The target is an N-acetyltransferase domain-containing protein from Micrococcaceae, and its site is the exposed edge of a β-strand with the loops and helix beside it. The binder is an 83-residue miniprotein. All structures and binding effects here are computed, not measured, and may be mistaken.

Target sequence: MRALDPEFLTFRYSCEYRGIPGRRYNQTDPVEWDLAIETGTFVFDDDEDPDGVVPVGDARFWVVPDAGTIDLLDALDAVDQEMLNVAETLVHERPDLFFAARMDLGGDLLVVPEMTIDPRFRGHQTGHAVLTAILTTVARNTTLVVLDAAPVLEDGVPEGSPQHVQARAALRRYWSEYGFQEAAGDYLALVIGDDTP

Starting binder: DDVLIIIVLTFTGGEPEIRVILKPRDIDEDDVRAILDLIVDLYDSSPNRDAFEVIIDDDDIDEEYLEYLEEALRLPGIRVRRR

The two are predicted to dock like this:
Amino acid sequence: MRALDPEFLTFRYSCEYRGIPGRRYNQTDPVEWDLAIETGTFVFDDDEDPDGVVPVGDARFWVVPDAGTIDLLDALDAVDQEMLNVAETLVHERPDLFFAARMDLGGDLLVVPEMTIDPRFRGHQTGHAVLTAILTTVARNTTLVVLDAAPVLEDGVPEGSPQHVQARAALRRYWSEYGFQEAAGDYLALVIGDDTP
Amino acid sequence: DDVLIIIVLTFTGGEPEIRVILKPRDIDEDDVRAILDLIVDLYDSSPNRDAFEVIIDDDDIDEEYLEYLEEALRLPGIRVRRR
């Protein structure tokens, strides 16, 4: 099997507005994005599917415009509990990340609660390539990323088990190689622009 | 008045294809104008105007509003259709 070439991926981003932006919703409201990633069957040396599209992965994420200029707790509470947990982490536990990302001067927050890569495409830094694609297309103004690195476990694998601990450690190591640091609990954070004086 | 607006960007090795899907429901004249303003703003900021499509996904839209939208969106490269 060949290594997956990012140039042959199709990224399909979609977002929904319920109502007309600027009429019912503030322009600073969080924006939900869904991402579907596909490739052609030519990446396999098998010709079983002549019209083939092979799913590579998917992600669900939120872009919070100018996150340092709004009431982040209220804005993310309006979305759901998971997003409120992110806001509480940043506001109450890790305000240092906010200042490191210069969020008080502007900049967007990217929250990635869910990213799934098809097992056939793991082991080739596919998750890193997906995040890079997000940051270079629909989230170009991001200065802080928060990612939920809670492993998805099969039924019958208890929390705290050796399998859970190993999966959690592997996922943290994977994202630390991209530049993420621990934020709180299962959240990881990446400050973008920290490498630029 | 209740409108669902879906924006789809598709990247395959190149510039994006942009699709705006409108599912209007019980809209009035002010809603139509606001929808038009949104679409025109997206179009004006689009890096690829030749791959910009607007889809009106509603069987019950008032014909007067449909005609208004189609005429107002006669812009280079934009395609408008009903689904």
């Amino acid at each position: 099997m060949r290594a997956l070439d990012p140039e042959f991926l199709t990224f399909r981003y979609s977002c929904e507005y319920r109502g007309i932006p600027g009429r019912r919703y503030n322009q600073t409201d969080p924006v939900e994005w869904d991402l579907a990633i596909e490739t052609g069957t030519f990446v396999f040396d098998d010709d079983e599917d002549p019209d083939g599209v092979v799913p590579v992965g998917d992600a669900r994420f939120w872009v919070v415009p100018d996150a340092g200029t709004i009431d982040l707790l209220d804005a993310l509470d309006a979305v759901d509990q998971e997003m409120l947990n992110v806001a509480e982490t940043l506001v109450h536990e890790r305000p240092d990340l906010f200042f490191a990302a210069r969020m008080d001067l502007g900049g967007d927050l990217l929250v990635v609660p869910e990213m799934t890569i098809d097992p056939r495409f793991r082991g080739h830094q596919t998750g890193h390539a997906v995040l890079t694609a997000i940051l270079t297309t629909v989230a170009r103004n991001t200065t802080l990323v928060v990612l939920d690195a809670a492993p998805v476990l099969e039924d019958g694998v208890p929390e705290g088990s050796p399998q859970h601990v190993q999966a959690r450690a592997a996922l943290r190591r994977y994202w630390s190689e991209y530049g993420f640091q621990e934020a709180a609990g299962d959240y990881l954070a990446l400050v973008i622009g920290d490498d630029t004086p | 008045d209740d409108v669902l607006i879906i924006i789809v960007l598709t990247f395959t090795g190149g510039e994006p294809e942009i699709r705006v899907i409108l599912k209007p429901r019980d809209i009035d004249e002010d809603d139509v104008r606001a929808i038009l303003d949104l679409i025109v703003d997206l179009y004006d900021s689009s890096p690829n105007r030749d791959a910009f499509e607007v889809i009106i996904d509603d069987d019950d839209i008032d014909e007067e509003y449909l005609e208004y939208l189609e005429e107002a969106l006669r812009l280079p490269g934009i395609r408008v259709r009903r689904r």

At the outset, the binder's first strand and its following loop run antiparallel to the target's edge: binder V3, I5, I7, L9 and F11 form backbone hydrogen bonds with target G19, Y17, C15, Y13 and F11, respectively. The binder's first helix covers target I20, P21 and R23. Each mutant is made from, and compared with, the best design so far, called the baseline.

The first mutant combines I6M, at a strand residue that grazes target C15 and E16, with A34V, at a helix residue resting on target I20 and R23. The pair is expected to hurt binding. M6 lies against target E16, and V34 keeps only I20, while binder I5 and L38 lose target I20 and P21. The extra bulk may disturb packing around that target loop.

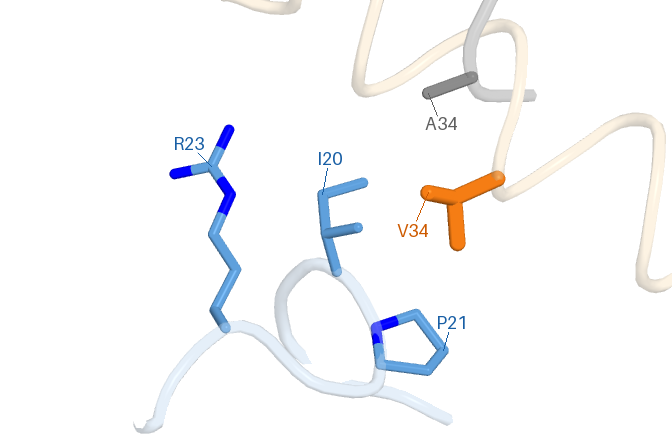
A34V beside target I20, P21 and R23, with the old side chain gray, the new one orange and the target's residues blue. Dashes in these pictures mark polar contacts in a single prediction; the text goes by what most predictions agree on, which may be fewer bonds.

I5V removes one carbon from a residue that pairs with the backbone of target Y17 and touches target I20. This is predicted to be helpful, and the mutant becomes the baseline. V5 keeps the backbone bond and now leans on Y17, while binder D2 and L4 reach target R18. Valine retains the β-branching that suits a strand, and its smaller size may let the strands settle together.

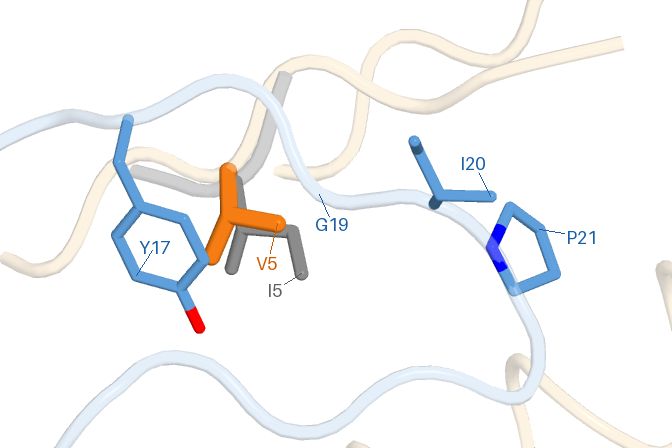
I5V with target Y17, G19, I20 and P21.

T12P replaces a binder loop threonine that hydrogen-bonds to target T10. The change is expected to hurt greatly. No reliable bound arrangement emerges, so there are no new contacts to inspect. Proline lacks the hydroxyl and restricts the backbone, which may be hard to accommodate in this version of the binder.

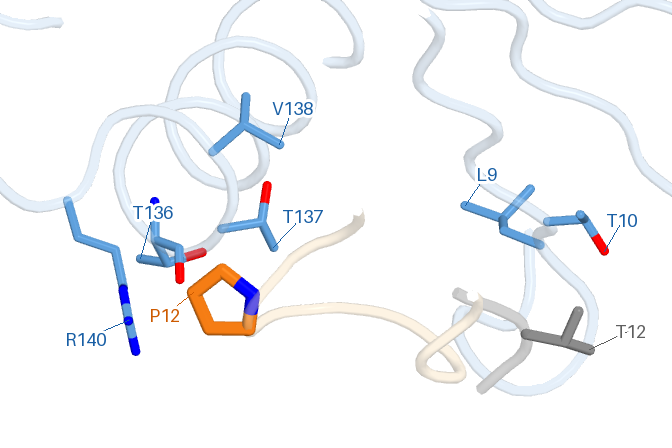
T12P laid onto the earlier pose, with target L9, T10, T136, T137, V138 and R140.

Next come L4V and F11V. Binder L4 touches target R18, and binder F11 pairs with target F11 while resting on target Y13 and T137. Together they are predicted to help, and both are carried forward. V4 moves against target E16, V11 keeps only its backbone bond, and binder D31 gains a salt bridge to target R23. The aromatic ring appears dispensable, though neither change can be credited alone.

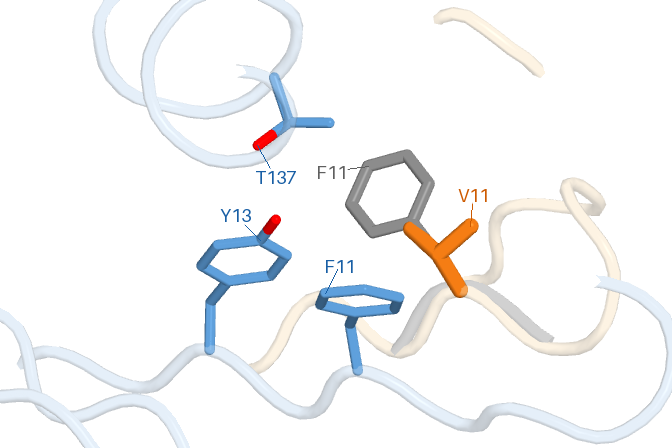
F11V with target F11, Y13 and T137.

Another mutant joins L9E, T12P and D37N. Binder L9 pairs with and packs against target Y13, T12 bonds to target T10, and D37 has no lasting contact. The predicted harm is large. The binder slips along the edge, its V4 and I6 now pairing with target Y17 and C15. E9 leaves Y13 for target T10, P12 meets target F8, L9 and T10, and N37 stays free. Putting a charge on a hydrophobic strand position may be costly, but it is not tested separately.

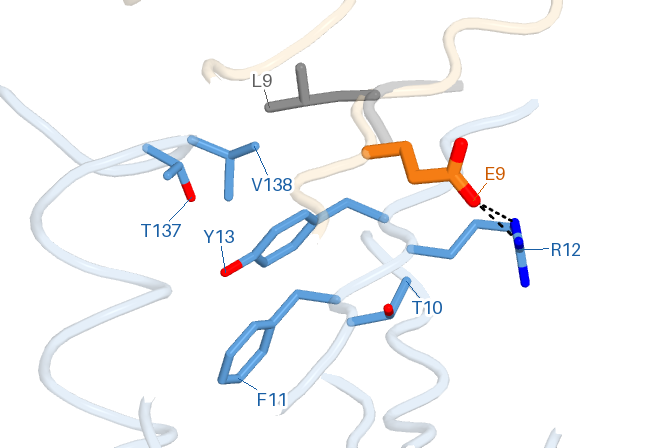
L9E with target T10, F11, R12, Y13, T137 and V138.

V3A, V5R and I35A alter three aliphatic residues. Binder V3 and V5 pair with target G19 and Y17; V3 and I35 touch target I20, and V5 touches target P21. This set is expected to hurt severely. In a shifted pose, A3 pairs with target Y17, R5 forms a salt bridge with target E16, and A35 hardly reaches I20. The new ion pair probably cannot repay the lost hydrophobic cover.

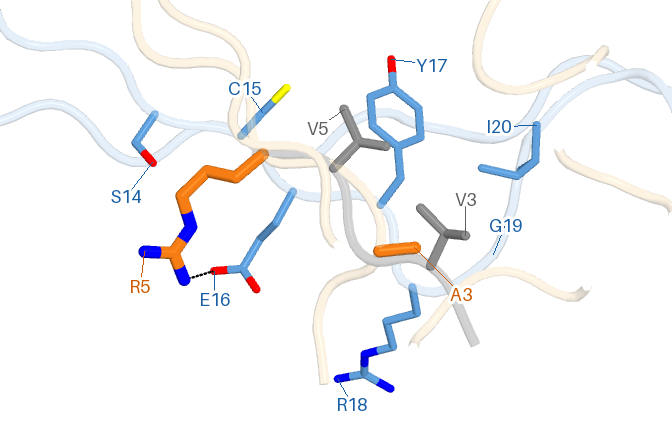
V5R and V3A along target S14 through I20.

In the binder's helix, D31V and I35V replace the salt-bridge partner of target R23 and a residue lying on target I20. The combination is predicted to be very harmful. V31 only brushes target Y25, V35 makes no lasting contact, and binder V3 and A34 also let go of I20. The helix seems to lose its polar and nonpolar holds on the target loop together.

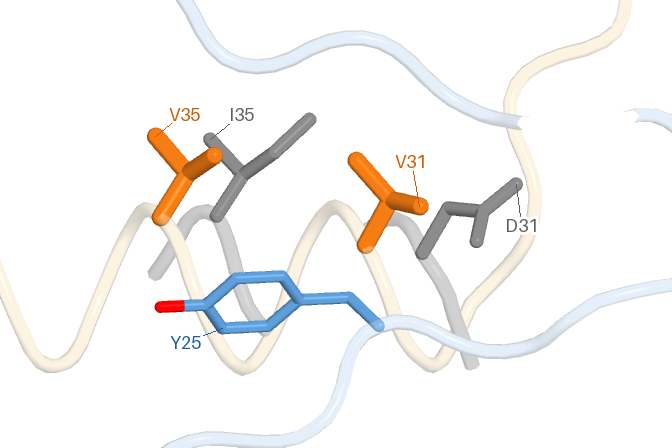
D31V and I35V near target Y25, with the old binder laid onto the new pose.

V11K, D30S and D31Y are tried together. Binder V11 pairs with target F11, D30 grazes target R23, and D31 forms the salt bridge to it. They are expected to hurt badly. K11 keeps its backbone bond, S30 skims target G22 and R23, and Y31 lands on target I20. The pose shifts, and binder T12 and G13 lose hydrogen bonds to target T10 and L9. Losing these along with the salt bridge may explain the result.

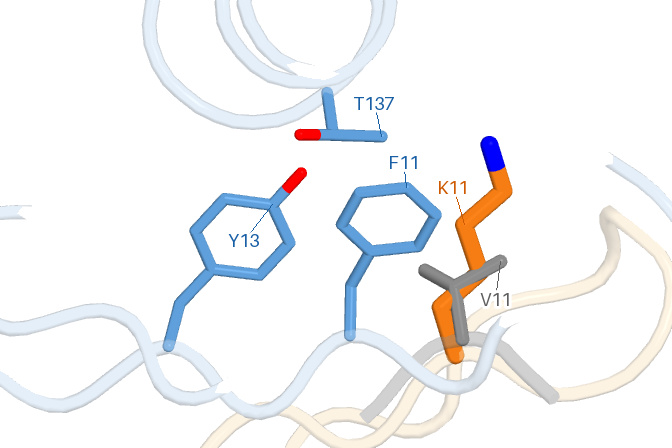
V11K with target F11, Y13 and T137.

Two lysines enter with V5K and D41K. Binder V5 pairs with target Y17 and touches target P21, whereas D41 has no regular partner. A strongly harmful effect is predicted. The strand slips, K5 lies against target E16, binder V4 takes over Y17, and K41 stays unengaged. As with arginine, a long cationic side chain at position 5 may be a poor substitute for compact valine, although neither is tried alone.

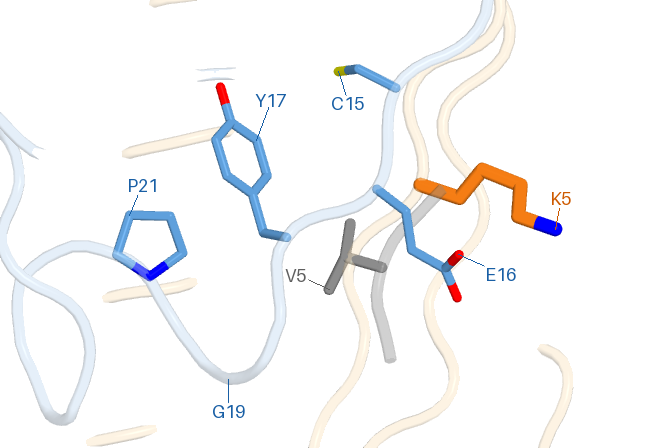
V5K with target C15, E16, Y17, G19 and P21.

D2S, T12P and S45T form the next mutant. Binder D2 and S45 have no lasting contacts, and T12 bonds to target T10. The three are expected to help, and they enter the baseline. The strand pairing moves by one residue: binder S2, V4 and I6 now bond to target G19, Y17 and C15. S2 also touches target I20, P12 rests on target F8, L9 and T10, and T45 makes a hydrogen bond, through backbone, with target R140. Proline was predicted to be harmful alone, so its effect seems to depend on context. Its partners here may support the new alignment at both ends.

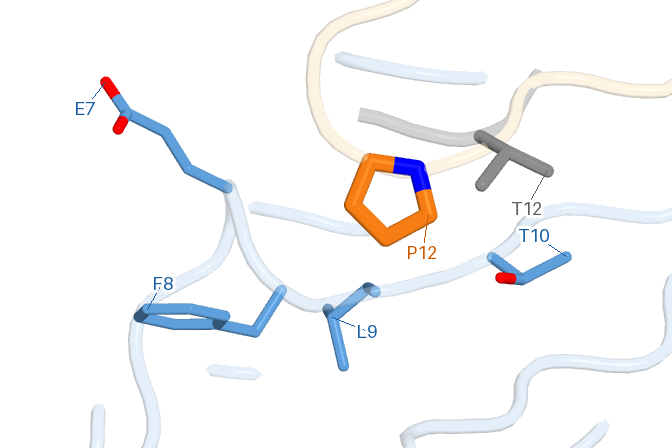
T12P with target E7, F8, L9 and T10.

D30A, I35T and D41L return to the helix, where binder D30 grazes target R23, I35 packs against target I20, and D41 is free. They are predicted to be highly harmful. A30 makes no contact, T35 still touches I20, and L41 reaches target Y25 and Q27, but binder S2 loses target G19 and I20. Threonine may be too small and polar a partner for I20, even though the contact survives.

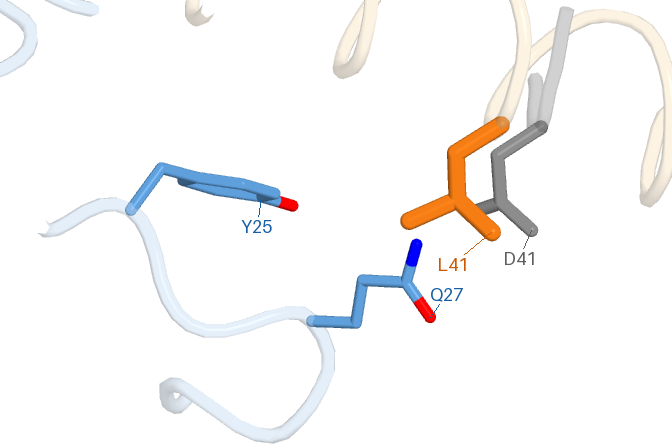
D41L with target Y25 and Q27.

D30H and I35V revisit the binder residues beside target R23 and I20. These two are expected to hurt considerably. Neither new side chain holds a contact, and farther away binder I6, P16 and S46 lose target C15, T137 and R140. Shortening residue 35 may loosen the whole fit, though the histidine could share the blame.

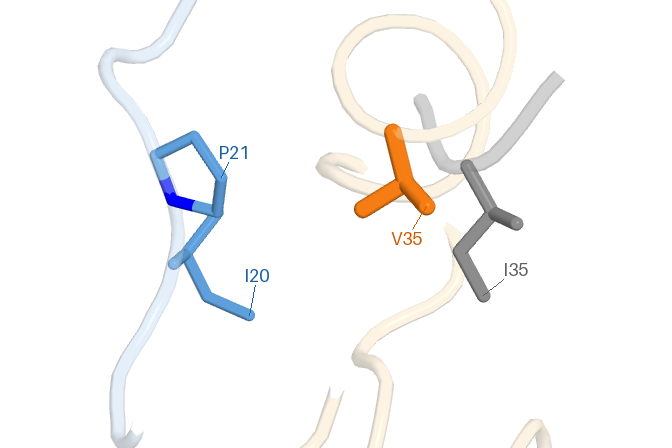
I35V with target I20 and P21.

L38H and S46H replace a binder leucine lying on target Y17 and a loop serine joined to target R140 by a backbone hydrogen bond. The expected harm is again large. H38 stays on Y17, but H46 has no partner and binder P47 leaves target T137. A polar ring may cover tyrosine less well than leucine does, and the bulkier residue 46 may displace its loop.

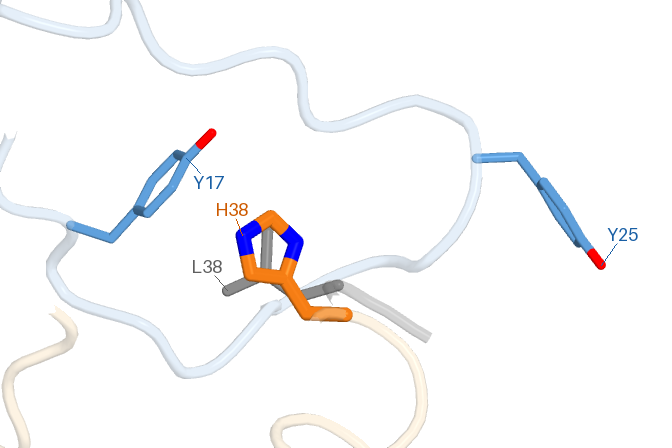
L38H with target Y17 and Y25.

D37V, S46Q and P47E affect the uninvolved binder D37, the S46 bond to target R140, and the packing of P47 on target T137 and R140. This mutant is predicted to hurt binding substantially. None of the new residues holds a contact, and binder T45 and P16 lose R140 and T137. Glutamate finds no salt bridge with the arginine, suggesting that loop shape matters more here than opposite charge.

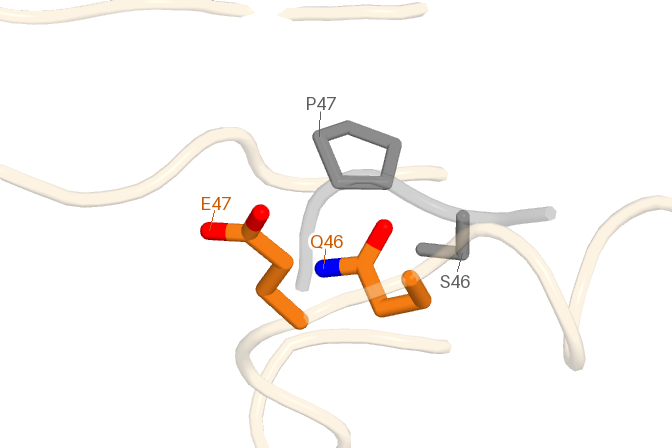
P47E and S46Q, with the old binder laid onto the new pose and no target residue close enough to draw.

P47H alone replaces the binder proline that rests on target T137 and R140. It is expected to hurt. H47 hydrogen-bonds to R140, but binder S46 loses its own bond there and P16 leaves target T137. Proline's rigid ring probably positions the loop in a way that one new hydrogen bond cannot replace.

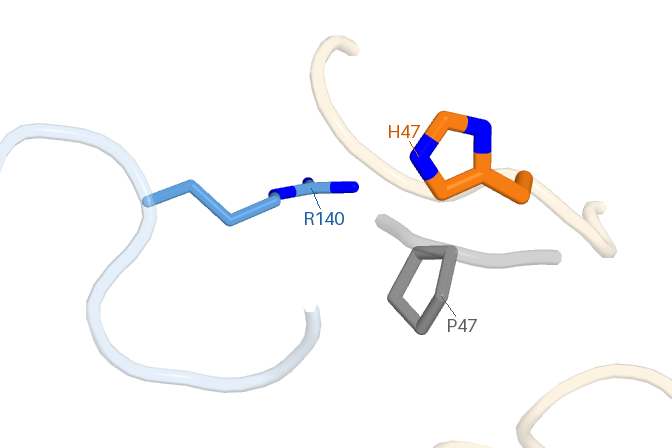
P47H with target R140, the old binder laid onto the new pose.

The best design overall carries D2S, L4V, I5V, F11V, T12P and S45T. It is predicted to bind far better than the starting design, with a confidently modelled interface.

Final binder: DSVVVIIVLTVPGGEPEIRVILKPRDIDEDDVRAILDLIVDLYDTSPNRDAFEVIIDDDDIDEEYLEYLEEALRLPGIRVRRR

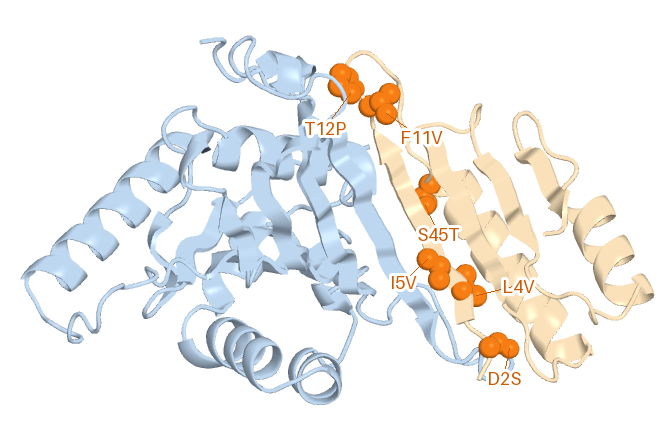
The final complex, with the target pale blue, the binder pale orange and the side chains that differ from the start as orange spheres.

For this target, the predictions favor a strand that satisfies the exposed backbone, with binder S2, V4, I6, V8 and T10 pairing with target G19, Y17, C15, Y13 and F11. Aliphatic, β-branched side chains at binder 4, 6 and 8 cover target Y17, C15, Y13, W33 and V138. Valine is favored at binder 5, while proline at 12 suits target F8, L9 and T10 only with the right accompanying changes.

Beside the strand, the predictions favor isoleucine at binder 35 against target I20, leucine at 38 against target Y17, and a compact T45–S46–P47 segment at target R140 and T137. They argue against charges at binder 5 and 9, smaller or polar residues at 35, and replacements at 46 and 47. Of these warnings, only the one at position 47 rests on a change tested alone.